Interviewer: Which surface of the target does the binder cover?

Designer: A mostly helical patch on a core-binding (CB) domain-containing protein from Actinomycetes. The structures here are model-generated, and every effect on binding is predicted from them, not measured.

Interviewer: The target sequence is: MVGDEYYPDHLLPVIREQEVRYRRFAELREQVLLEYGYNTARAYWGDLEDVFRWAVERDKDVLALTEKDVKQYIALLRRRKYSHNTIRRHVTTLRKLYDELISRGHRNDNPAKRVIVTSVATKPNAV

The starting nanobody, numbered sequentially along its chain, is: QVQLQESGGGLVQAGGSLRLSCAASGNTRYIGVMGWYRQAPGKEREFVAAISSSGSTRYADSVKGRFTISRDNAKNTVYLQMNSLKPEDTAVYYCASYLENYWGQGTQVTVSS

The two are predicted to dock like this:
Amino acid sequence: MVGDEYYPDHLLPVIREQEVRYRRFAELREQVLLEYGYNTARAYWGDLEDVFRWAVERDKDVLALTEKDVKQYIALLRRRKYSHNTIRRHVTTLRKLYDELISRGHRNDNPAKRVIVTSVATKPNAV
Amino acid sequence: QVQLQESGGGLVQAGGSLRLSCAASGNTRYIGVMGWYRQAPGKEREFVAAISSSGSTRYADSVKGRFTISRDNAKNTVYLQMNSLKPEDTAVYYCASYLENYWGQGTQVTVSS
Repeated sequence: MVGDEYYPDHLLPVIREQEVRYRRFAELREQVLLEYGYNTARAYWGDLEDVFRWAVERDKDVLALTEKDVKQYIALLRRRKYSHNTIRRHVTTLRKLYDELISRGHRNDNPAKRVIVTSVATKPNAV
Repeated sequence: QVQLQESGGGLVQAGGSLRLSCAASGNTRYIGVMGWYRQAPGKEREFVAAISSSGSTRYADSVKGRFTISRDNAKNTVYLQMNSLKPEDTAVYYCASYLENYWGQGTQVTVSS
């Protein structure tokens, strides 16, 4: 079994519960990150870990998210008060992950492709 | 926490070869993509080569065909074989783990004409 000793300590509990999914995800993430410089790759790495953790918490496979799932995740990022640019980076990183899956023939659609992040403040919700 | 230690730098004449090593220690449970970067005096740090845990590689155009990145996952060590060295390869070479925000002290490579 290729090992638990190659993963960060803070992820070990999640990895033990989701070993097969995390191995597939981590391999795909490495292929995405290989194409970028250090600072960009580290930012994208963090973005992808966050969405993986979110998917696990929701009993979802991060590689099988729907467009609805992606929109739910983006709504969470807005509730966390992330800047517009930070949220756009997360969407860009997700698009790259799913483009890699498409290139490998593992799915035929990109659930993040049509997701738009605007810089305009959202309307206040009516009570 | 991962610590990265570069070694193998030195002074070499143009056309010569050097092999750099980057040993990772500490909490090495996930190292992932490893890369080599270099910085010449007065210049920005630039990408040299990267390798995934499965052995996939990428090279800067300026070193492609002359440099070879490799890794030994059992030893948590990444190597950079540098052949056909040129004076413009003179720089401090840094190893990086994309998981950890570490740049070691680097190792100096000086290529004389």

How do they meet?

Designer: The binder's CDR2 lies along target residues E30 to Y36. Its CDR3 covers the target's Y38, A41, R42 and W45, with framework residues also touching Y38.

Interviewer: Each trial changes one binder residue in the incumbent, the best design so far. Does binding get better or worse with S to I at position 52?

Designer: Better, the prediction says. In CDR2, serine touches only the target's E30, while isoleucine also reaches Q31 and L34, plausibly burying more nonpolar surface. I52 is carried forward.

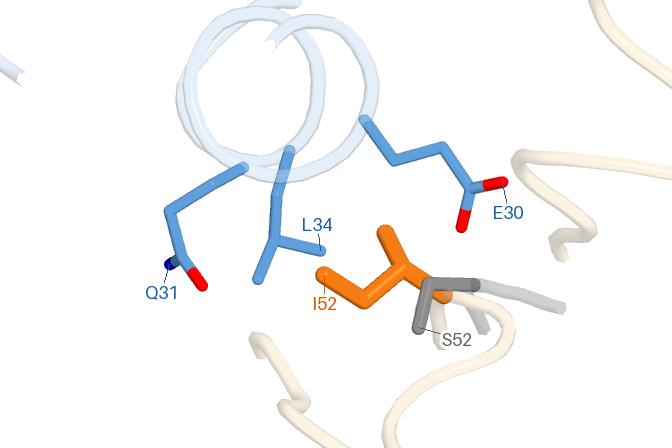
S to I at position 52, with the old side chain gray, the new one orange and target E30, Q31 and L34 blue. Dashes in these pictures mark polar contacts in a single prediction; the description keeps to bonds found in a majority of the models.

Interviewer: Is Y to F at position 98 a gain or a loss?

Designer: A large predicted loss. This CDR3 tyrosine rests against the target's Y38 and A41, its backbone hydrogen-bonding to R42. Phenylalanine leaves no reliable pose. The hydroxyl may matter, though the contacts don't show why.

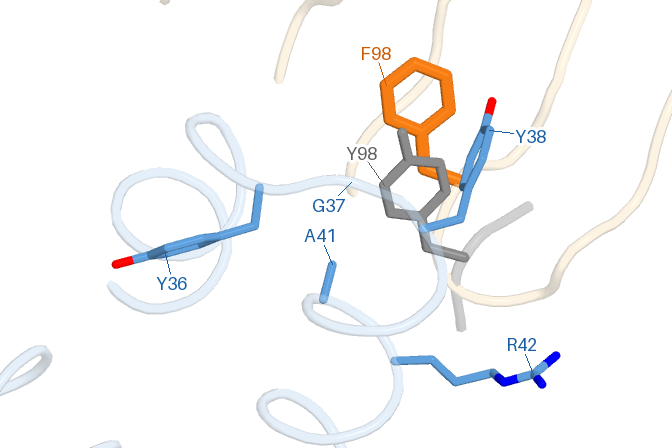
Y to F at position 98, beside target Y38, A41 and R42.

Interviewer: Would Y to D at position 98 improve on the incumbent?

Designer: No, a major predicted setback. The binder cannot be placed with confidence. Aspartate probably cannot replace a ring lying against the target's Y38 and A41.

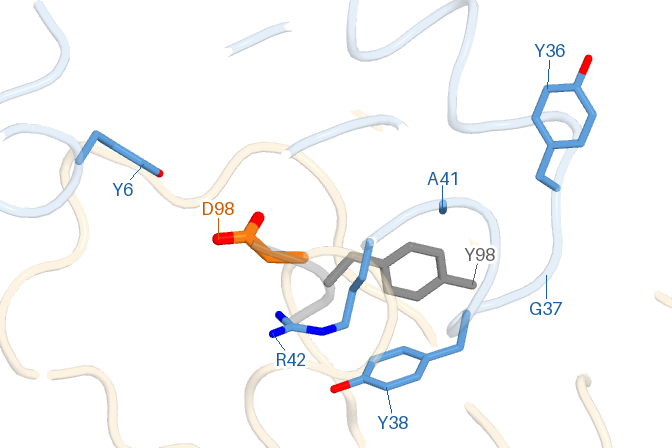
Y to D at position 98, overlaid on the earlier pose near target Y38, A41 and R42.

Interviewer: Better or worse with A to T at position 50?

Designer: Much worse, the model suggests. This CDR2 alanine only grazes the target's L34, and threonine gives no dependable pose. Its branched side chain may not fit.

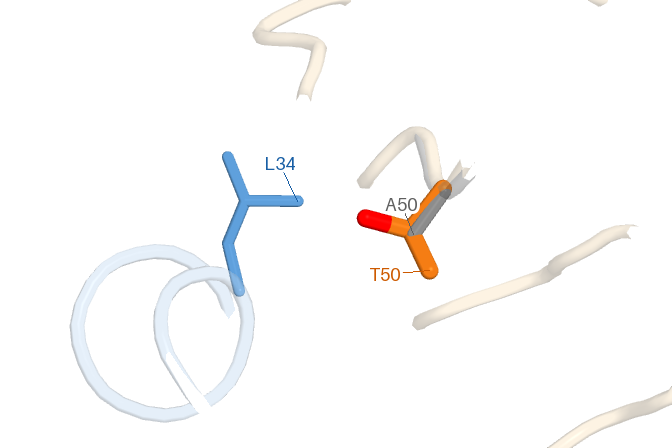
A to T at position 50, overlaid on the earlier pose near target L34.

Interviewer: Gain or loss for E to N at position 100?

Designer: A predicted wash, so the incumbent stays. In the incumbent this CDR3 glutamate just brushes the target's R42, as does asparagine. The charge apparently adds little.

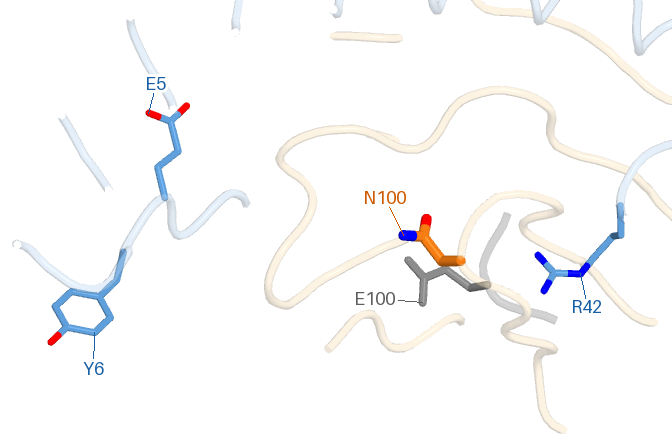
E to N at position 100, near target E5, Y6 and R42.

Interviewer: Would S to P at position 56 be an improvement?

Designer: No, a severe predicted setback, with no trustworthy pose. The CDR2 serine hydrogen-bonds to the target's Q31. Proline cannot donate a hydrogen bond and may distort the loop.

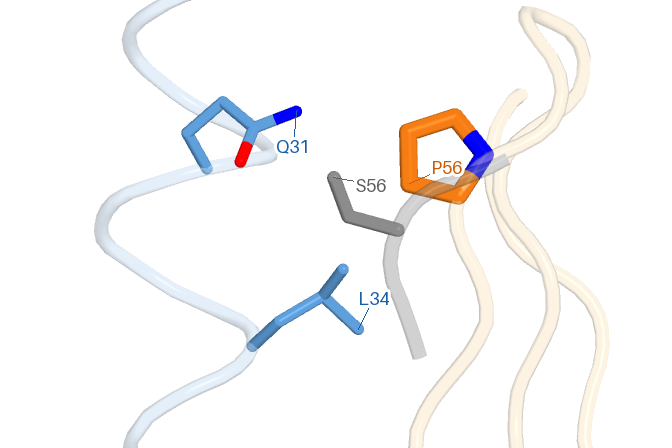
S to P at position 56, beside target Q31 and L34.

Interviewer: How does binding fare with A to F at position 50?

Designer: Far worse, by prediction. Alanine's light touch on the target's L34 gives way to an uncertain pose, perhaps because there is no room for a ring.

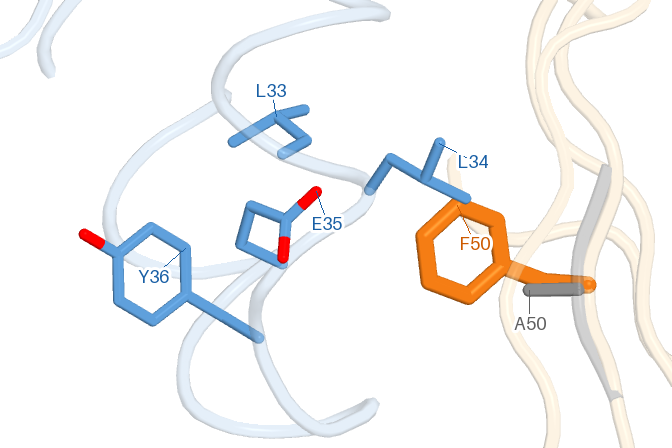
A to F at position 50, overlaid on the earlier pose near target L33 to Y36.

Interviewer: Is N to G at position 101 a gain or a loss?

Designer: A predicted gain. The CDR3 asparagine hydrogen-bonds to the target's Y38 and leans on R42. Glycine drops the R42 contact and bonds to Y38 through its backbone, so its flexibility may help the loop settle. G101 joins I52 in the incumbent.

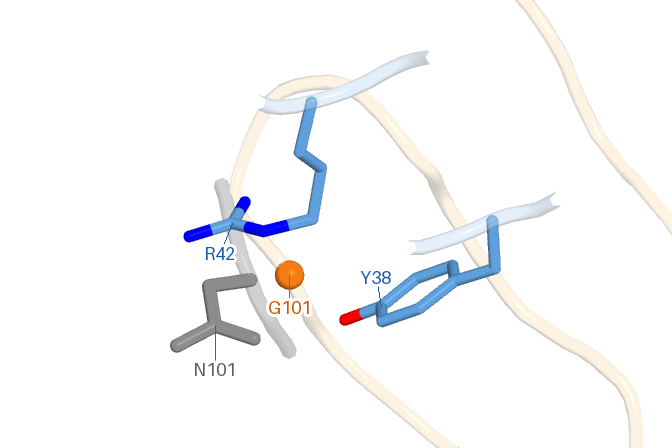
N to G at position 101, beside target Y38 and R42.

Interviewer: Would T to N at position 57 beat the incumbent?

Designer: No, the predicted move is lateral, and threonine stays. Either residue at this CDR2 position only skims the target's L34.

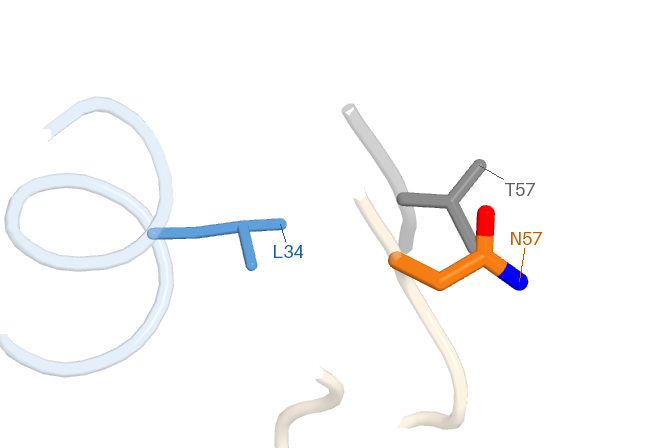
T to N at position 57, near target L34.

Interviewer: Better or worse with R to K at position 58?

Designer: Worse, as modelled. This CDR2 arginine hydrogen-bonds to the target's backbone at L34 and Y36 and lies against L34 and E35. Lysine still touches L34 but bonds to the E35 backbone instead. The charge is unchanged, so arginine's broad, forked tip probably matters.

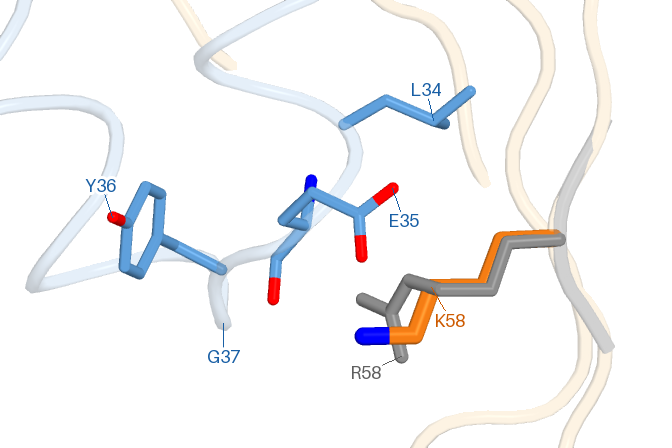
R to K at position 58, beside target L34 to G37.

Interviewer: Gain or loss for G to N at position 32?

Designer: A heavy predicted loss. This CDR1 glycine hardly meets the target's E30, yet asparagine leaves the pose unresolved. The loop may need glycine's small size or backbone freedom.

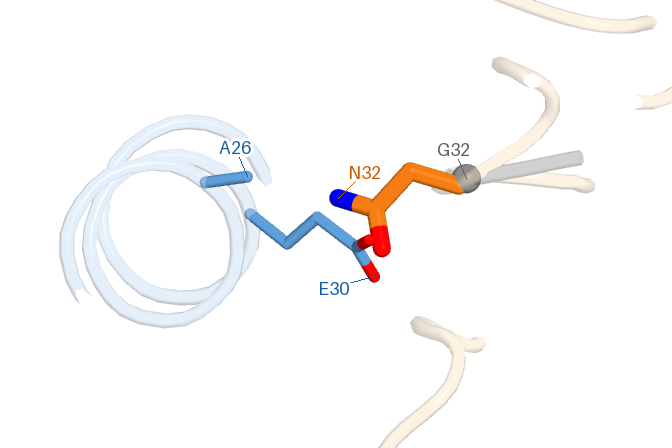
G to N at position 32, overlaid on the earlier pose near target A26 and E30.

Interviewer: Would A to S at position 50 be an improvement?

Designer: No, a large predicted setback, without a credible pose. Serine is scarcely bigger than alanine, so bulk alone cannot explain this position. The spot by the target's L34 may need something both small and nonpolar.

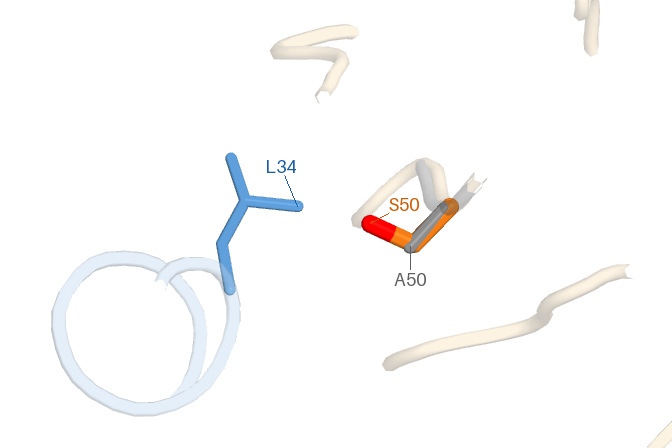
A to S at position 50, overlaid on the earlier pose near target L34.

Interviewer: Better or worse with R to W at position 58?

Designer: Much worse in the prediction, with no convincing placement. A rigid indole presumably cannot reproduce arginine's bonds to the target's backbone at L34 and Y36.

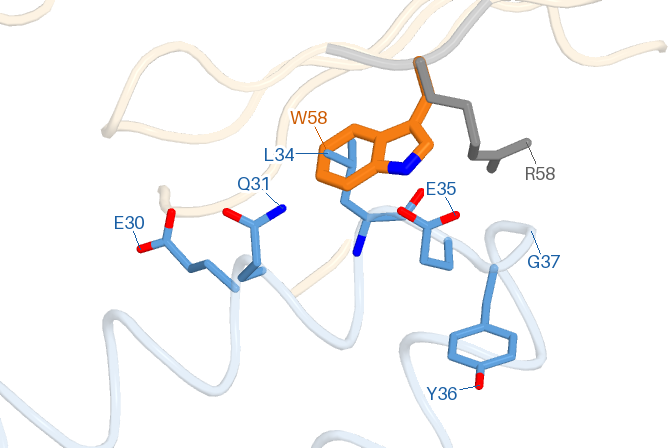
R to W at position 58, overlaid on the earlier pose near target L34, E35 and Y36.

Interviewer: Is L to W at position 99 a gain or a loss?

Designer: A predicted loss. The incumbent's CDR3 leucine sits against the target's W45. Tryptophan keeps that contact and adds a backbone hydrogen bond to R42, so the contacts don't explain the result. Its bulk may fit awkwardly.

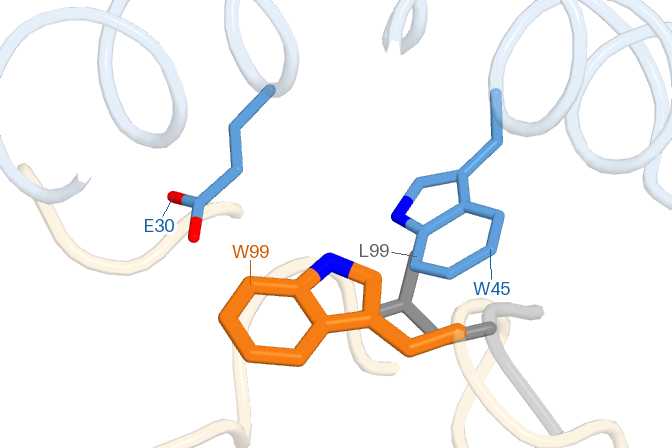
L to W at position 99, near target E30 and W45.

Interviewer: Would Y to H at position 98 improve on the incumbent?

Designer: No, a predicted setback. Histidine still meets the target's Y38 but loses the A41 contact and the backbone bond to R42. The smaller ring seems to fill the site less well.

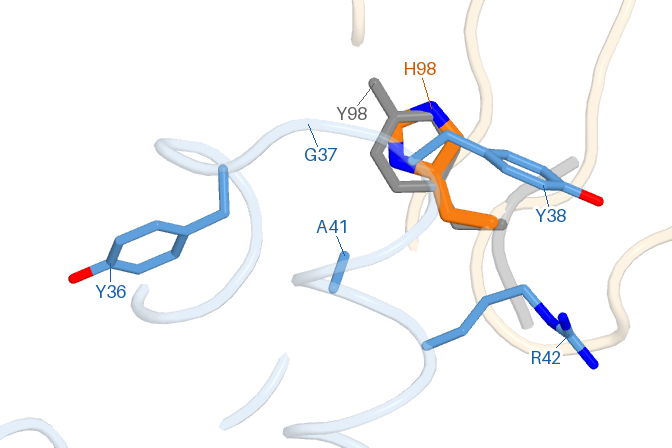
Y to H at position 98, beside target Y38, A41 and R42.

Interviewer: How does binding fare with I to W at position 51?

Designer: Far worse, the model suggests, and the pose is indeterminate. This CDR2 isoleucine has little contact with the target's L34. It usually faces a nanobody's core, which tryptophan may disrupt.

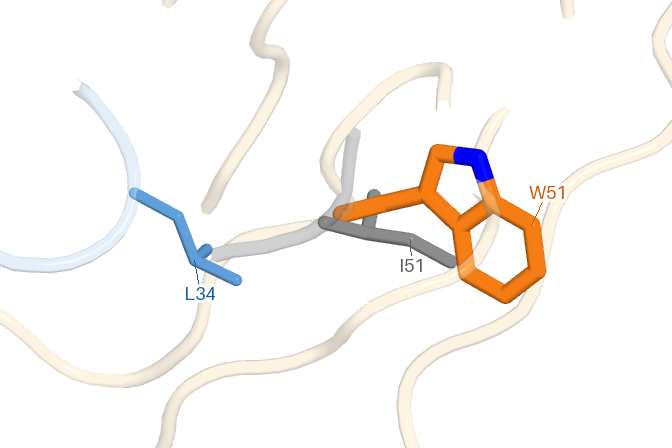
I to W at position 51, overlaid on the earlier pose near target L34.

Interviewer: Gain or loss for G to L at position 32?

Designer: A large predicted loss. Glycine's faint contact with the target's E30 gives way to an unreliable pose. Polar and nonpolar replacements both fare badly, suggesting a constraint of space or backbone shape.

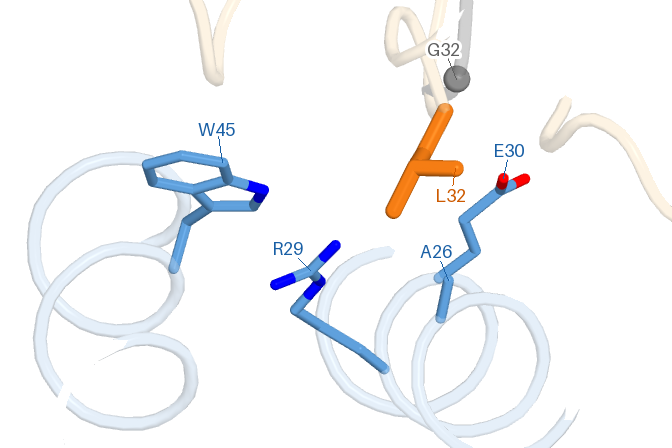
G to L at position 32, overlaid on the earlier pose near target A26, R29, E30 and W45.

Interviewer: Would L to I at position 99 beat the incumbent?

Designer: Yes, a predicted improvement. Isoleucine keeps leucine's contact with the target's W45 and adds a backbone hydrogen bond to R42. Tryptophan makes that bond too, so the advantage may lie in isoleucine's compact, branched shape. I99 is carried forward.

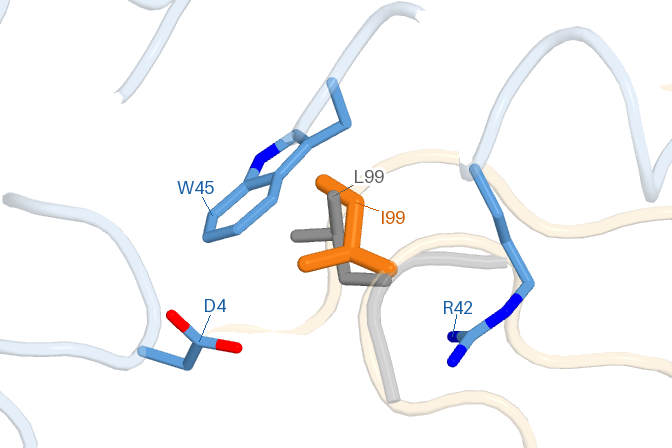
L to I at position 99, with the old binder overlaid on the new pose near target R42 and W45.

Interviewer: Better or worse with Y to W at position 98?

Designer: Worse, by prediction. Tryptophan keeps tyrosine's contacts and reaches the target's Y36, while the binder's S54 gains contact with target E27. But the binder's framework Y37 loses its backbone-directed hydrogen bond and its packing with target Y38. The larger ring may shift the binder away from that anchor.

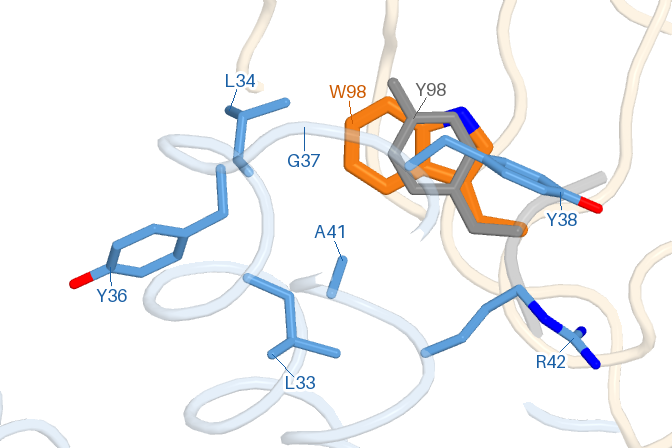
Y to W at position 98, beside target Y36, Y38, A41 and R42.

Interviewer: Which design is best overall?

Designer: The one carrying I52, I99 and G101. It is predicted to bind far better than the start, with moderate confidence in its interface.

Its sequence is: QVQLQESGGGLVQAGGSLRLSCAASGNTRYIGVMGWYRQAPGKEREFVAAIISSGSTRYADSVKGRFTISRDNAKNTVYLQMNSLKPEDTAVYYCASYIEGYWGQGTQVTVSS

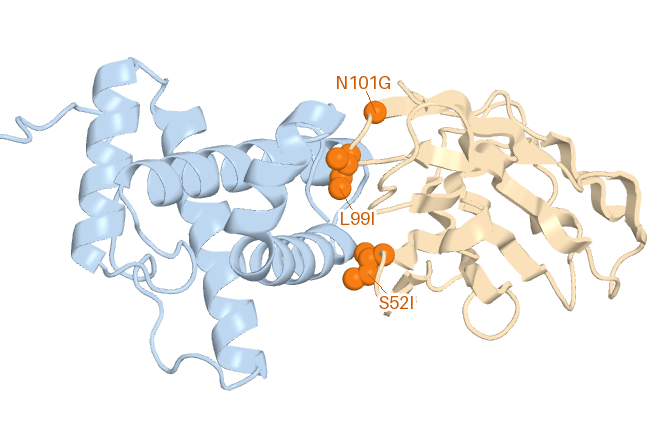
The whole final complex, with the target pale blue, the binder pale orange and the changed side chains as orange spheres.

Interviewer: What does this target want from a binder?

Designer: The predictions favor surrounding the target's Y38 with the binder's Y37, A96, Y98 and W103, with glycine at position 101 offering a backbone bond. Tyrosine suits position 98 better than any replacement tried, and compact, nonpolar isoleucine suits position 99, against target W45.

Along the target's E30 to Y36, they favor isoleucine at binder position 52, serines at 53 and 56 for hydrogen bonds, and arginine at 58 to grip the backbone. Positions 57 and 100 tolerate asparagine without benefit. They disfavor proline at 56, tryptophan at 51, 58 or 99, and every replacement tried for the binder's G32 and A50, which seem to need to stay small despite scarcely touching the target.